The target is a bacterial fluoroacetyl-CoA thioesterase.

Target sequence: MEFNVREGMTAAMEIYVTENDTAIKLGSGNLRVLATPAMIALMENTSKSSVDLHLPFGYTTVGIDLNIKHIKASTVGMKIRCEAHLIKVEDKKLFFKVQAWDETGKIGEGNHTRYIVNSEEFMKKIQL

Starting binder: RMTLEELRREVEELERRAAEIPEEELAQLKFELSTKVIAMAMEGRDDPELKREAEALYERIRRIGQ

The two are predicted to dock like this:
């Protein structure tokens, strides 16, 4: 199967940290700072966006691996920029490098792997 | 919940504005709109006509700015 995804594809997204993105709100910590899982969700969304429109209708990707470091805290109201780079394609496996910054510098980075699936077939297999 | 007709109007509007939008921003807007089209198709369950219309909108979105 030839999907129109190639190494070198990229995307970027920007968000502002909201109260709902905080560790205390999400339950991953006790502080009113950008939660690690919220940063990772942004990294996944950005990675997905770099390849989505290169897939045929009915196909998507699912996340299968994350190796991420969250190295600096960000407060509510700060702007976060995330970049994703598709660095390797192995059949249906897509390997991304992901990085994020706030207004003061880099806040996180790492690797993320996604797998191309047919949406209907995937959902049927888990019998939803 | 966005209807098929509402999504058509958003696609048409983006098609009209695309030349004025920076490439990075356009890519993000296309992605966001395609996500809405897919969500509409998934909510329609097993409606073949809706699925075909959603696919047509998806292909229109893909072509914007190319």
């Amino acid at each position: 199967m030839e999907f129109n995804v190639r190494e070198g594809m990229t995307a970027a997204m920007e968000i502002y940290v909201t109260e709902n993105d905080t560790a205390i709100k999400l339950g991953s910590g006790n502080l009113r700072v950008l939660a690690t899982p919220a940063m990772i969700a942004l990294m996944e969304n950005t990675s997905k966006s770099s390849v989505d429109l290169h897939l045929p209708f009915g196909y998507t990707t699912v996340g299968i691996d994350l190796n991420i470091k969250h190295i600096k805290a960000s407060t509510v109201g700060m702007k976060i920029r995330c970049e994703a780079h598709l660095i390797k394609v192995e059949d249906k496996k897509l390997f991304f490098k992901v990085q994020a910054w706030d207004e003061t510098g880099k806040i996180g980075e790492g690797n993320h792997t996604r797998y191309i699936v047919n949406s209907e077939e995937f959902m049927k297999k888990i019998q939803l | 919940r966005m209807t098929l007709e509402e999504l058509r109007r958003e696609v048409e509007e983006l098609e009209r504005r695309a030349a004025e939008i920076p490439e990075e921003e356009l890519a993000q807007l296309k992605f966001e709109l395609s996500t809405k089209v897919i969500a509409m198709a998934m909510e329609g369950r097993d409606d073949p006509e809706l699925k075909r219309e959603a696919e047509a909108l998806y292909e229109r979105i893909r072509r914007i700015g190319q």

All binding outcomes here were computed from predicted structures, and nothing was measured.

## Mutant 1: S34V and R62I

Made on the starting binder, the first template, S34V and R62I were predicted to destabilize the complex greatly. Ser34 in binder helix 2 had rested against target Leu53, while Arg62 in helix 3 had hydrogen-bonded to the target backbone at Leu53 and Leu55. The mutant could not be placed reliably. An isoleucine side chain cannot form those bonds, but either mutation could have been responsible.

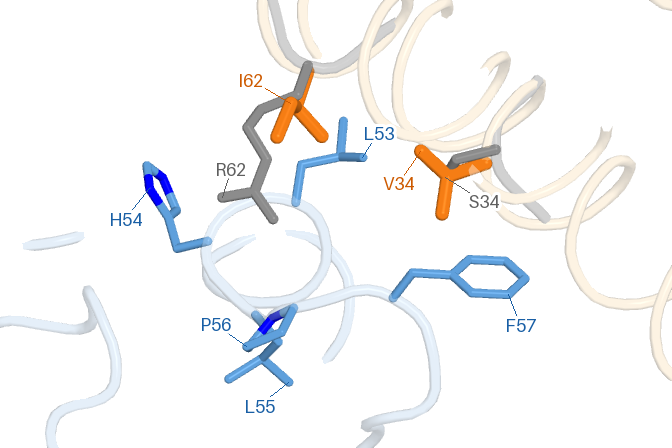
R62I and S34V are overlaid on the template's pose, with old side chains gray, new ones orange and target residues Leu53 to Phe57 blue. Each close-up shows one of several predicted models, with close polar atoms joined by dashes; the text goes by what most predictions agree on, which may be fewer bonds.

## Mutant 2: S34V and A41M

Pairing S34V with A41M was also predicted to destabilize the complex severely. Ala41 in binder helix 2 had only grazed target Phe57, and the mutant had no dependable binding position. The recurrence of S34V suggested that branched valine fitted poorly beside target Leu53, although it was never tested alone.

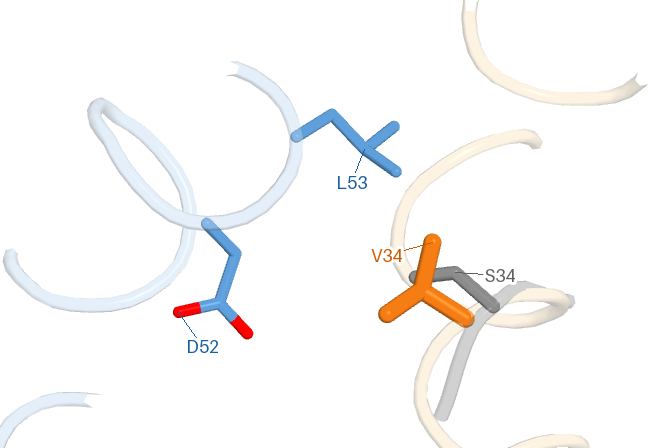
S34V is superimposed on the template's pose beside target Asp52 and Leu53.

## Mutant 3: K51H and E55S

Strong destabilization was predicted for K51H with E55S. In binder helix 3, Lys51 had formed a salt bridge with target Glu120, and Glu55 had lain against target Phe57. No convincing arrangement emerged, perhaps because the shorter, mostly neutral histidine replaced the charge poorly and serine offered less packing surface.

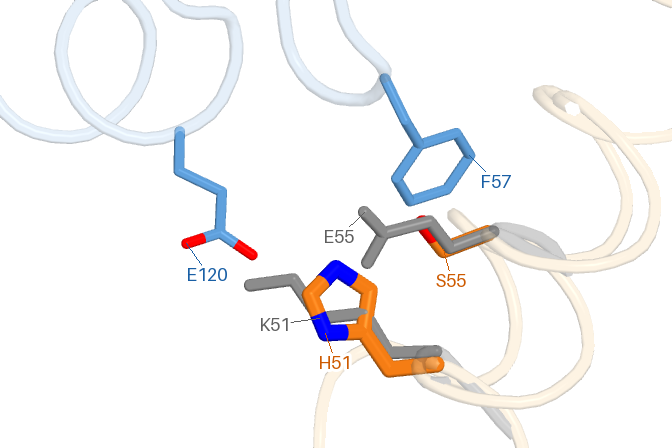
K51H and E55S are laid onto the template's pose near target Phe57 and Glu120.

## Mutant 4: F31V

F31V, in helix 2, was predicted to stabilize the complex, and this mutant became the template. Binder Phe31 had contacted target Met13, Asn45, Lys48, Ser49 and Asp52, whereas valine touched Ser49, Asp52 and Leu53. The smaller side chain may have let the helix settle better: binder Gln28 now met target Met13, binder Thr35 hydrogen-bonded to target Lys48, and binder Met42 reached target Ser119.

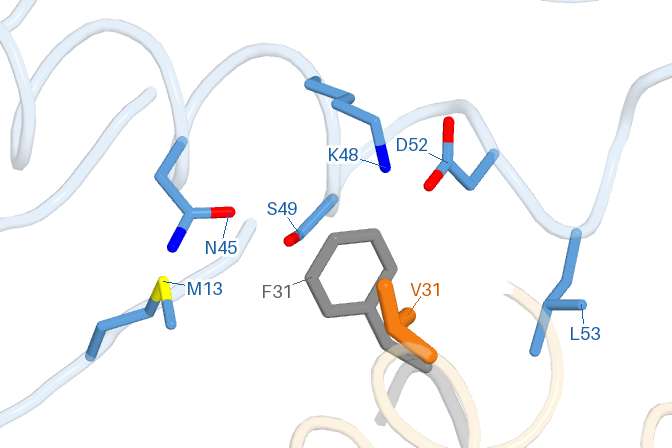
F31V is shown among target Met13, Asn45, Lys48, Ser49, Asp52 and Leu53.

## Mutant 5: E24V and M42L

Together, the helix 2 mutations E24V and M42L were predicted to destabilize the complex. Binder Glu24, though near the like charge of target Glu14, had touched the target's Ala12 and formed a salt bridge with its Arg81. Valine merely brushed Ala12. Since binder Leu42 kept methionine's contacts with target Ser119 and Glu120, the lost bridge seemed the likelier cause.

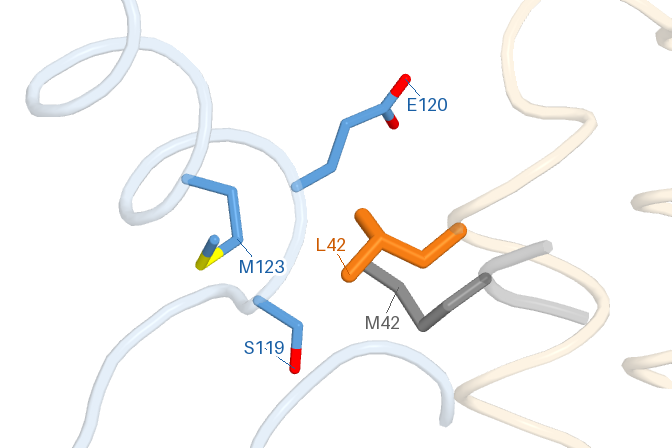
M42L appears beside target Ser119, Glu120 and Met123.

## Mutant 6: V31I

The prediction for V31I was a less stable complex. Isoleucine still met target Ser49, Asp52 and Leu53, but binder Glu24 lost its packing against target Ala12, and binder Thr35 its hydrogen bond to target Lys48. One extra carbon may have shifted the helix.

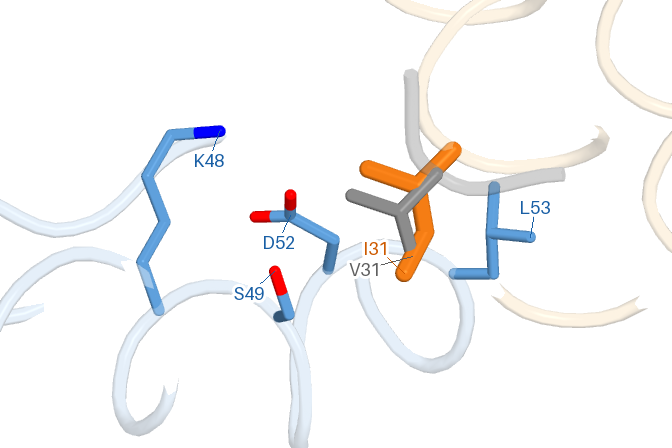
V31I is drawn with target Lys48, Ser49, Asp52 and Leu53.

## Mutant 7: E24D and I61L

Combining E24D with I61L was predicted to destabilize the complex. Neither new residue held a consistent target contact. Ile61 in binder helix 3 had only skimmed target Leu53, so the greater loss probably lay at position 24, where aspartate kept the charge but apparently lacked the reach for target Arg81.

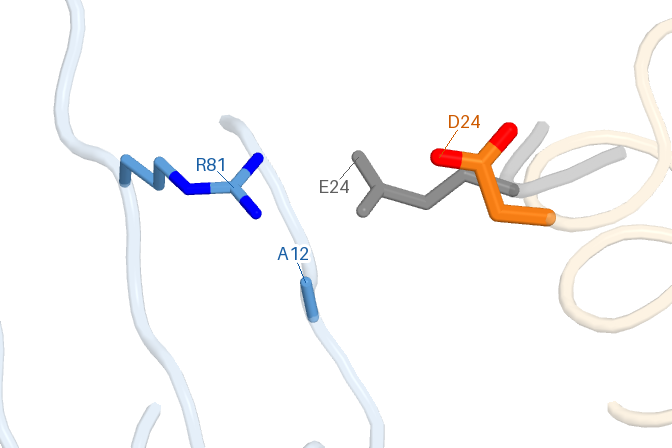
E24D is shown near target Ala12 and Arg81.

## Mutant 8: I38H and M42D

I38H and M42D, both in helix 2, were predicted to stabilize the complex greatly and were carried forward. Binder Ile38 had scarcely reached target Phe57. Histidine packed against that ring and hydrogen-bonded to the backbone of target Gly58, which a hydrocarbon side chain cannot do. Meanwhile, binder Asp42 gave up methionine's contacts with target Ser119 and Glu120, and binder Tyr58 lost its packing on target Leu53. Histidine's contacts offered a plausible explanation, but neither mutation was tested separately.

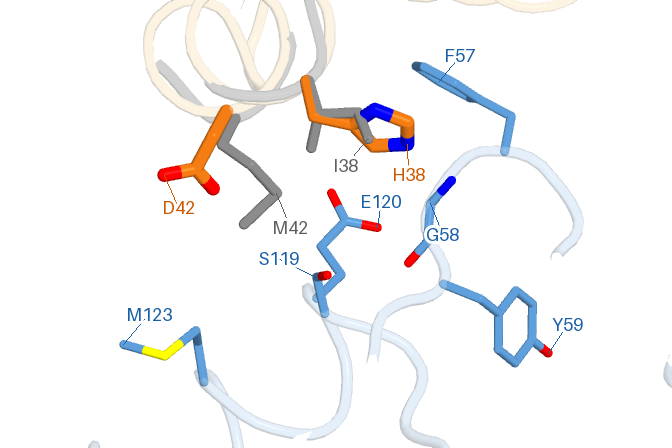
I38H and M42D appear with target Phe57, Gly58, Tyr59, Ser119, Glu120 and Met123.

## Mutant 9: T35H

Destabilization was predicted for T35H in helix 2. In this template, binder Thr35 only lightly touched target Lys48 and Asp52, whereas histidine hydrogen-bonded to both. The contacts therefore did not explain the outcome.

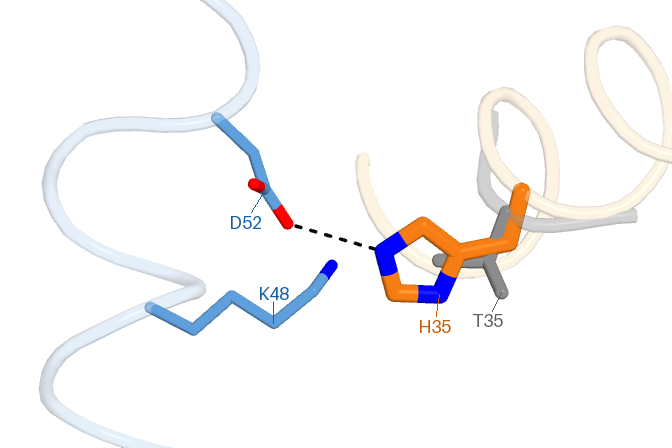
T35H is drawn beside target Lys48 and Asp52.

## Mutant 10: Q28Y and K51Y

Q28Y with K51Y was predicted to destabilize the complex sharply. Gln28 in binder helix 2 had leaned on target Met13, and binder Lys51 had paired with target Glu120. The mutant's placement was uncertain. Loss of the positive charge, as in mutant 3, or the bulk of either tyrosine could have contributed.

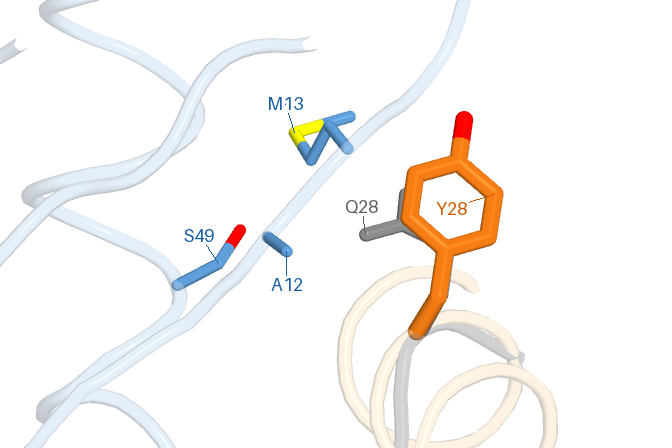
Q28Y is overlaid on the template's pose near target Ala12, Met13 and Ser49.

## Mutant 11: E24W

On its own, E24W was predicted to destabilize the complex. Tryptophan made no lasting target contact, forfeiting glutamate's interactions with target Ala12 and Arg81. This supported the inference that the position needed both negative charge and sufficient reach.

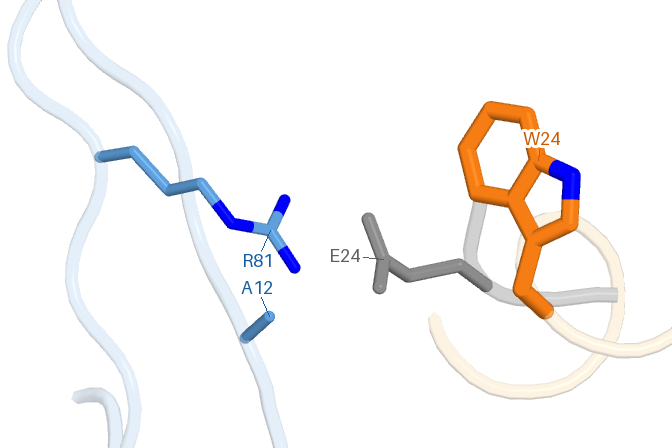
E24W appears with target Ala12 and Arg81.

## Mutant 12: R62A

A large loss of stability was predicted for R62A. Binder Arg62 had both packed against target Leu53 and hydrogen-bonded to its backbone, and the mutant had no trustworthy placement. Alanine lacks arginine's length and side-chain hydrogen-bond donors, so this single mutation pointed to Arg62 as an anchor.

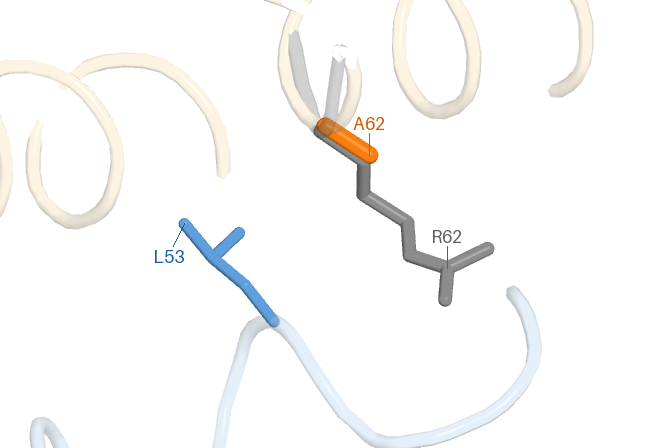
R62A is laid onto the template's pose beside target Leu53.

## Mutant 13: V31L

V31L was predicted to destabilize the complex. Leucine retained the contacts with target Ser49, Asp52 and Leu53, but binder Glu24 and Gln28 no longer packed against target Ala12 and Met13, respectively. Like phenylalanine and isoleucine, leucine seemed too large for the neighboring contacts to form fully.

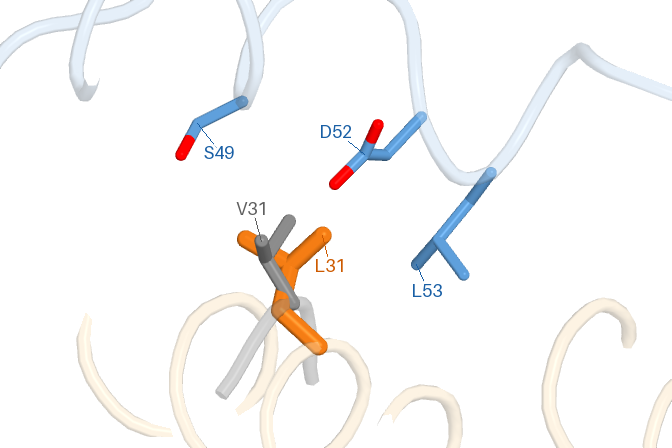
V31L is shown with target Ser49, Asp52 and Leu53.

## Mutant 14: D42M and A54L

Stabilization was predicted for D42M with A54L, and both entered the template. The restored Met42 lay against target Ser119, Glu120 and Met123, where aspartate had held no contact and may have been repelled by Glu120. Leu54 in binder helix 3 offered target Phe57 more nonpolar surface than alanine had. Binder Ala41 also gained packing on Phe57, while binder His38 exchanged its contacts with target Phe57 and Gly58 for a hydrogen bond to target Ser119. The two mutations' contributions could not be separated.

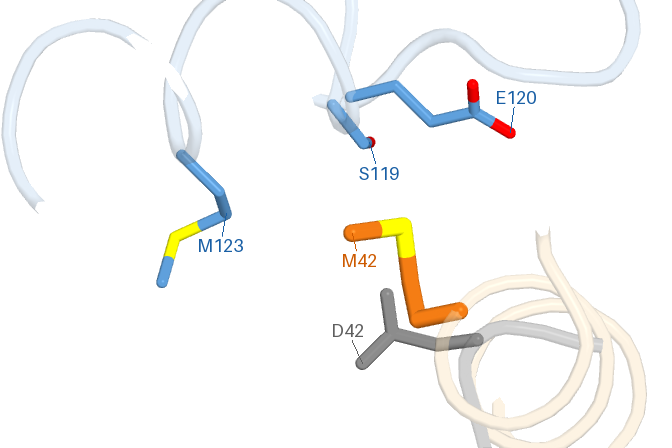
D42M is drawn with target Ser119, Glu120 and Met123.

## Mutant 15: A41M

A41M left the predicted stability essentially unchanged and was not kept. Methionine preserved alanine's contact with target Phe57 and added one with Gly58, without evident benefit. This tolerance cast further suspicion on S34V in mutant 2, although the templates differed.

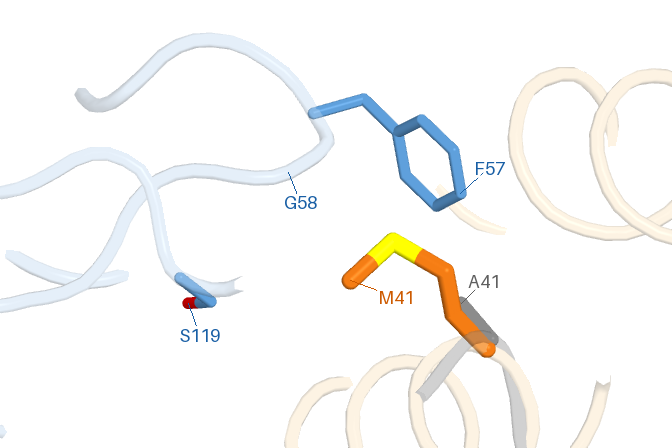
A41M appears near target Phe57, Gly58 and Ser119.

## Mutant 16: E24Q and L54K

E24Q and L54K were predicted to destabilize the complex greatly. The binder adopted a different pose, with its Gln24 against target Lys88 and its Lys54 lacking a regular partner. Neutralizing the partner of target Arg81 and putting a charge where leucine had met target Phe57 could both have disfavored the earlier arrangement.

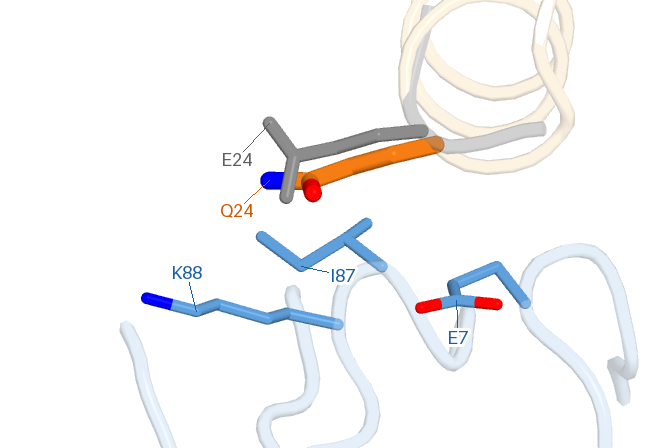
E24Q is shown near target Glu7, Ile87 and Lys88, with the template laid onto the new pose.

## What the predictions favored

The best design was mutant 14, which carried F31V, I38H and A54L and was predicted to form a far more stable complex than the starting binder.

Final sequence: RMTLEELRREVEELERRAAEIPEEELAQLKVELSTKVHAMAMEGRDDPELKRELEALYERIRRIGQ

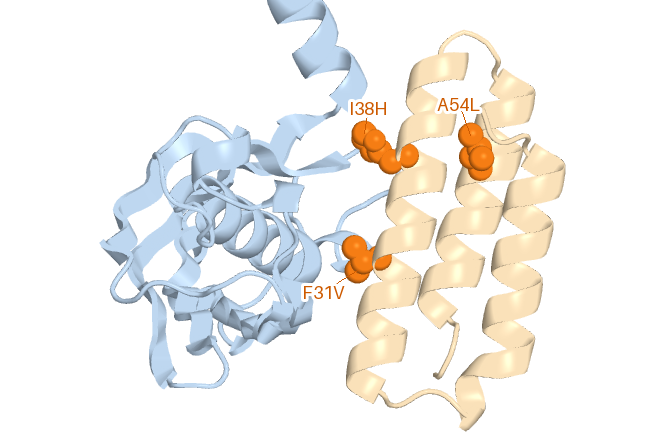
The final complex is shown with the target pale blue, the binder pale orange and the side chains from F31V, I38H and A54L as orange spheres.

Around target Leu53, the predictions favored a compact valine at binder position 31 and an arginine at 62 to bond with the backbone. Binder Tyr58 added backbone bonds to target Asp52 and Leu55. Near target Phe57 and Ser119 to Met123, the preferred binder combined a hydrogen-bonding His38 with nonpolar Met42 and Leu54, although these were only tested in double mutants. Long, charged side chains were favored at binder Glu24 and Lys51, opposite target Arg81 and Glu120.

The predictions argued against enlarging binder Val31, truncating Arg62, replacing Glu24 or placing histidine at 35. With less certainty, they also disfavored valine at 34, lysine at 54 and loss of the charge at 51. Extra contacts alone did not ensure a gain in predicted stability.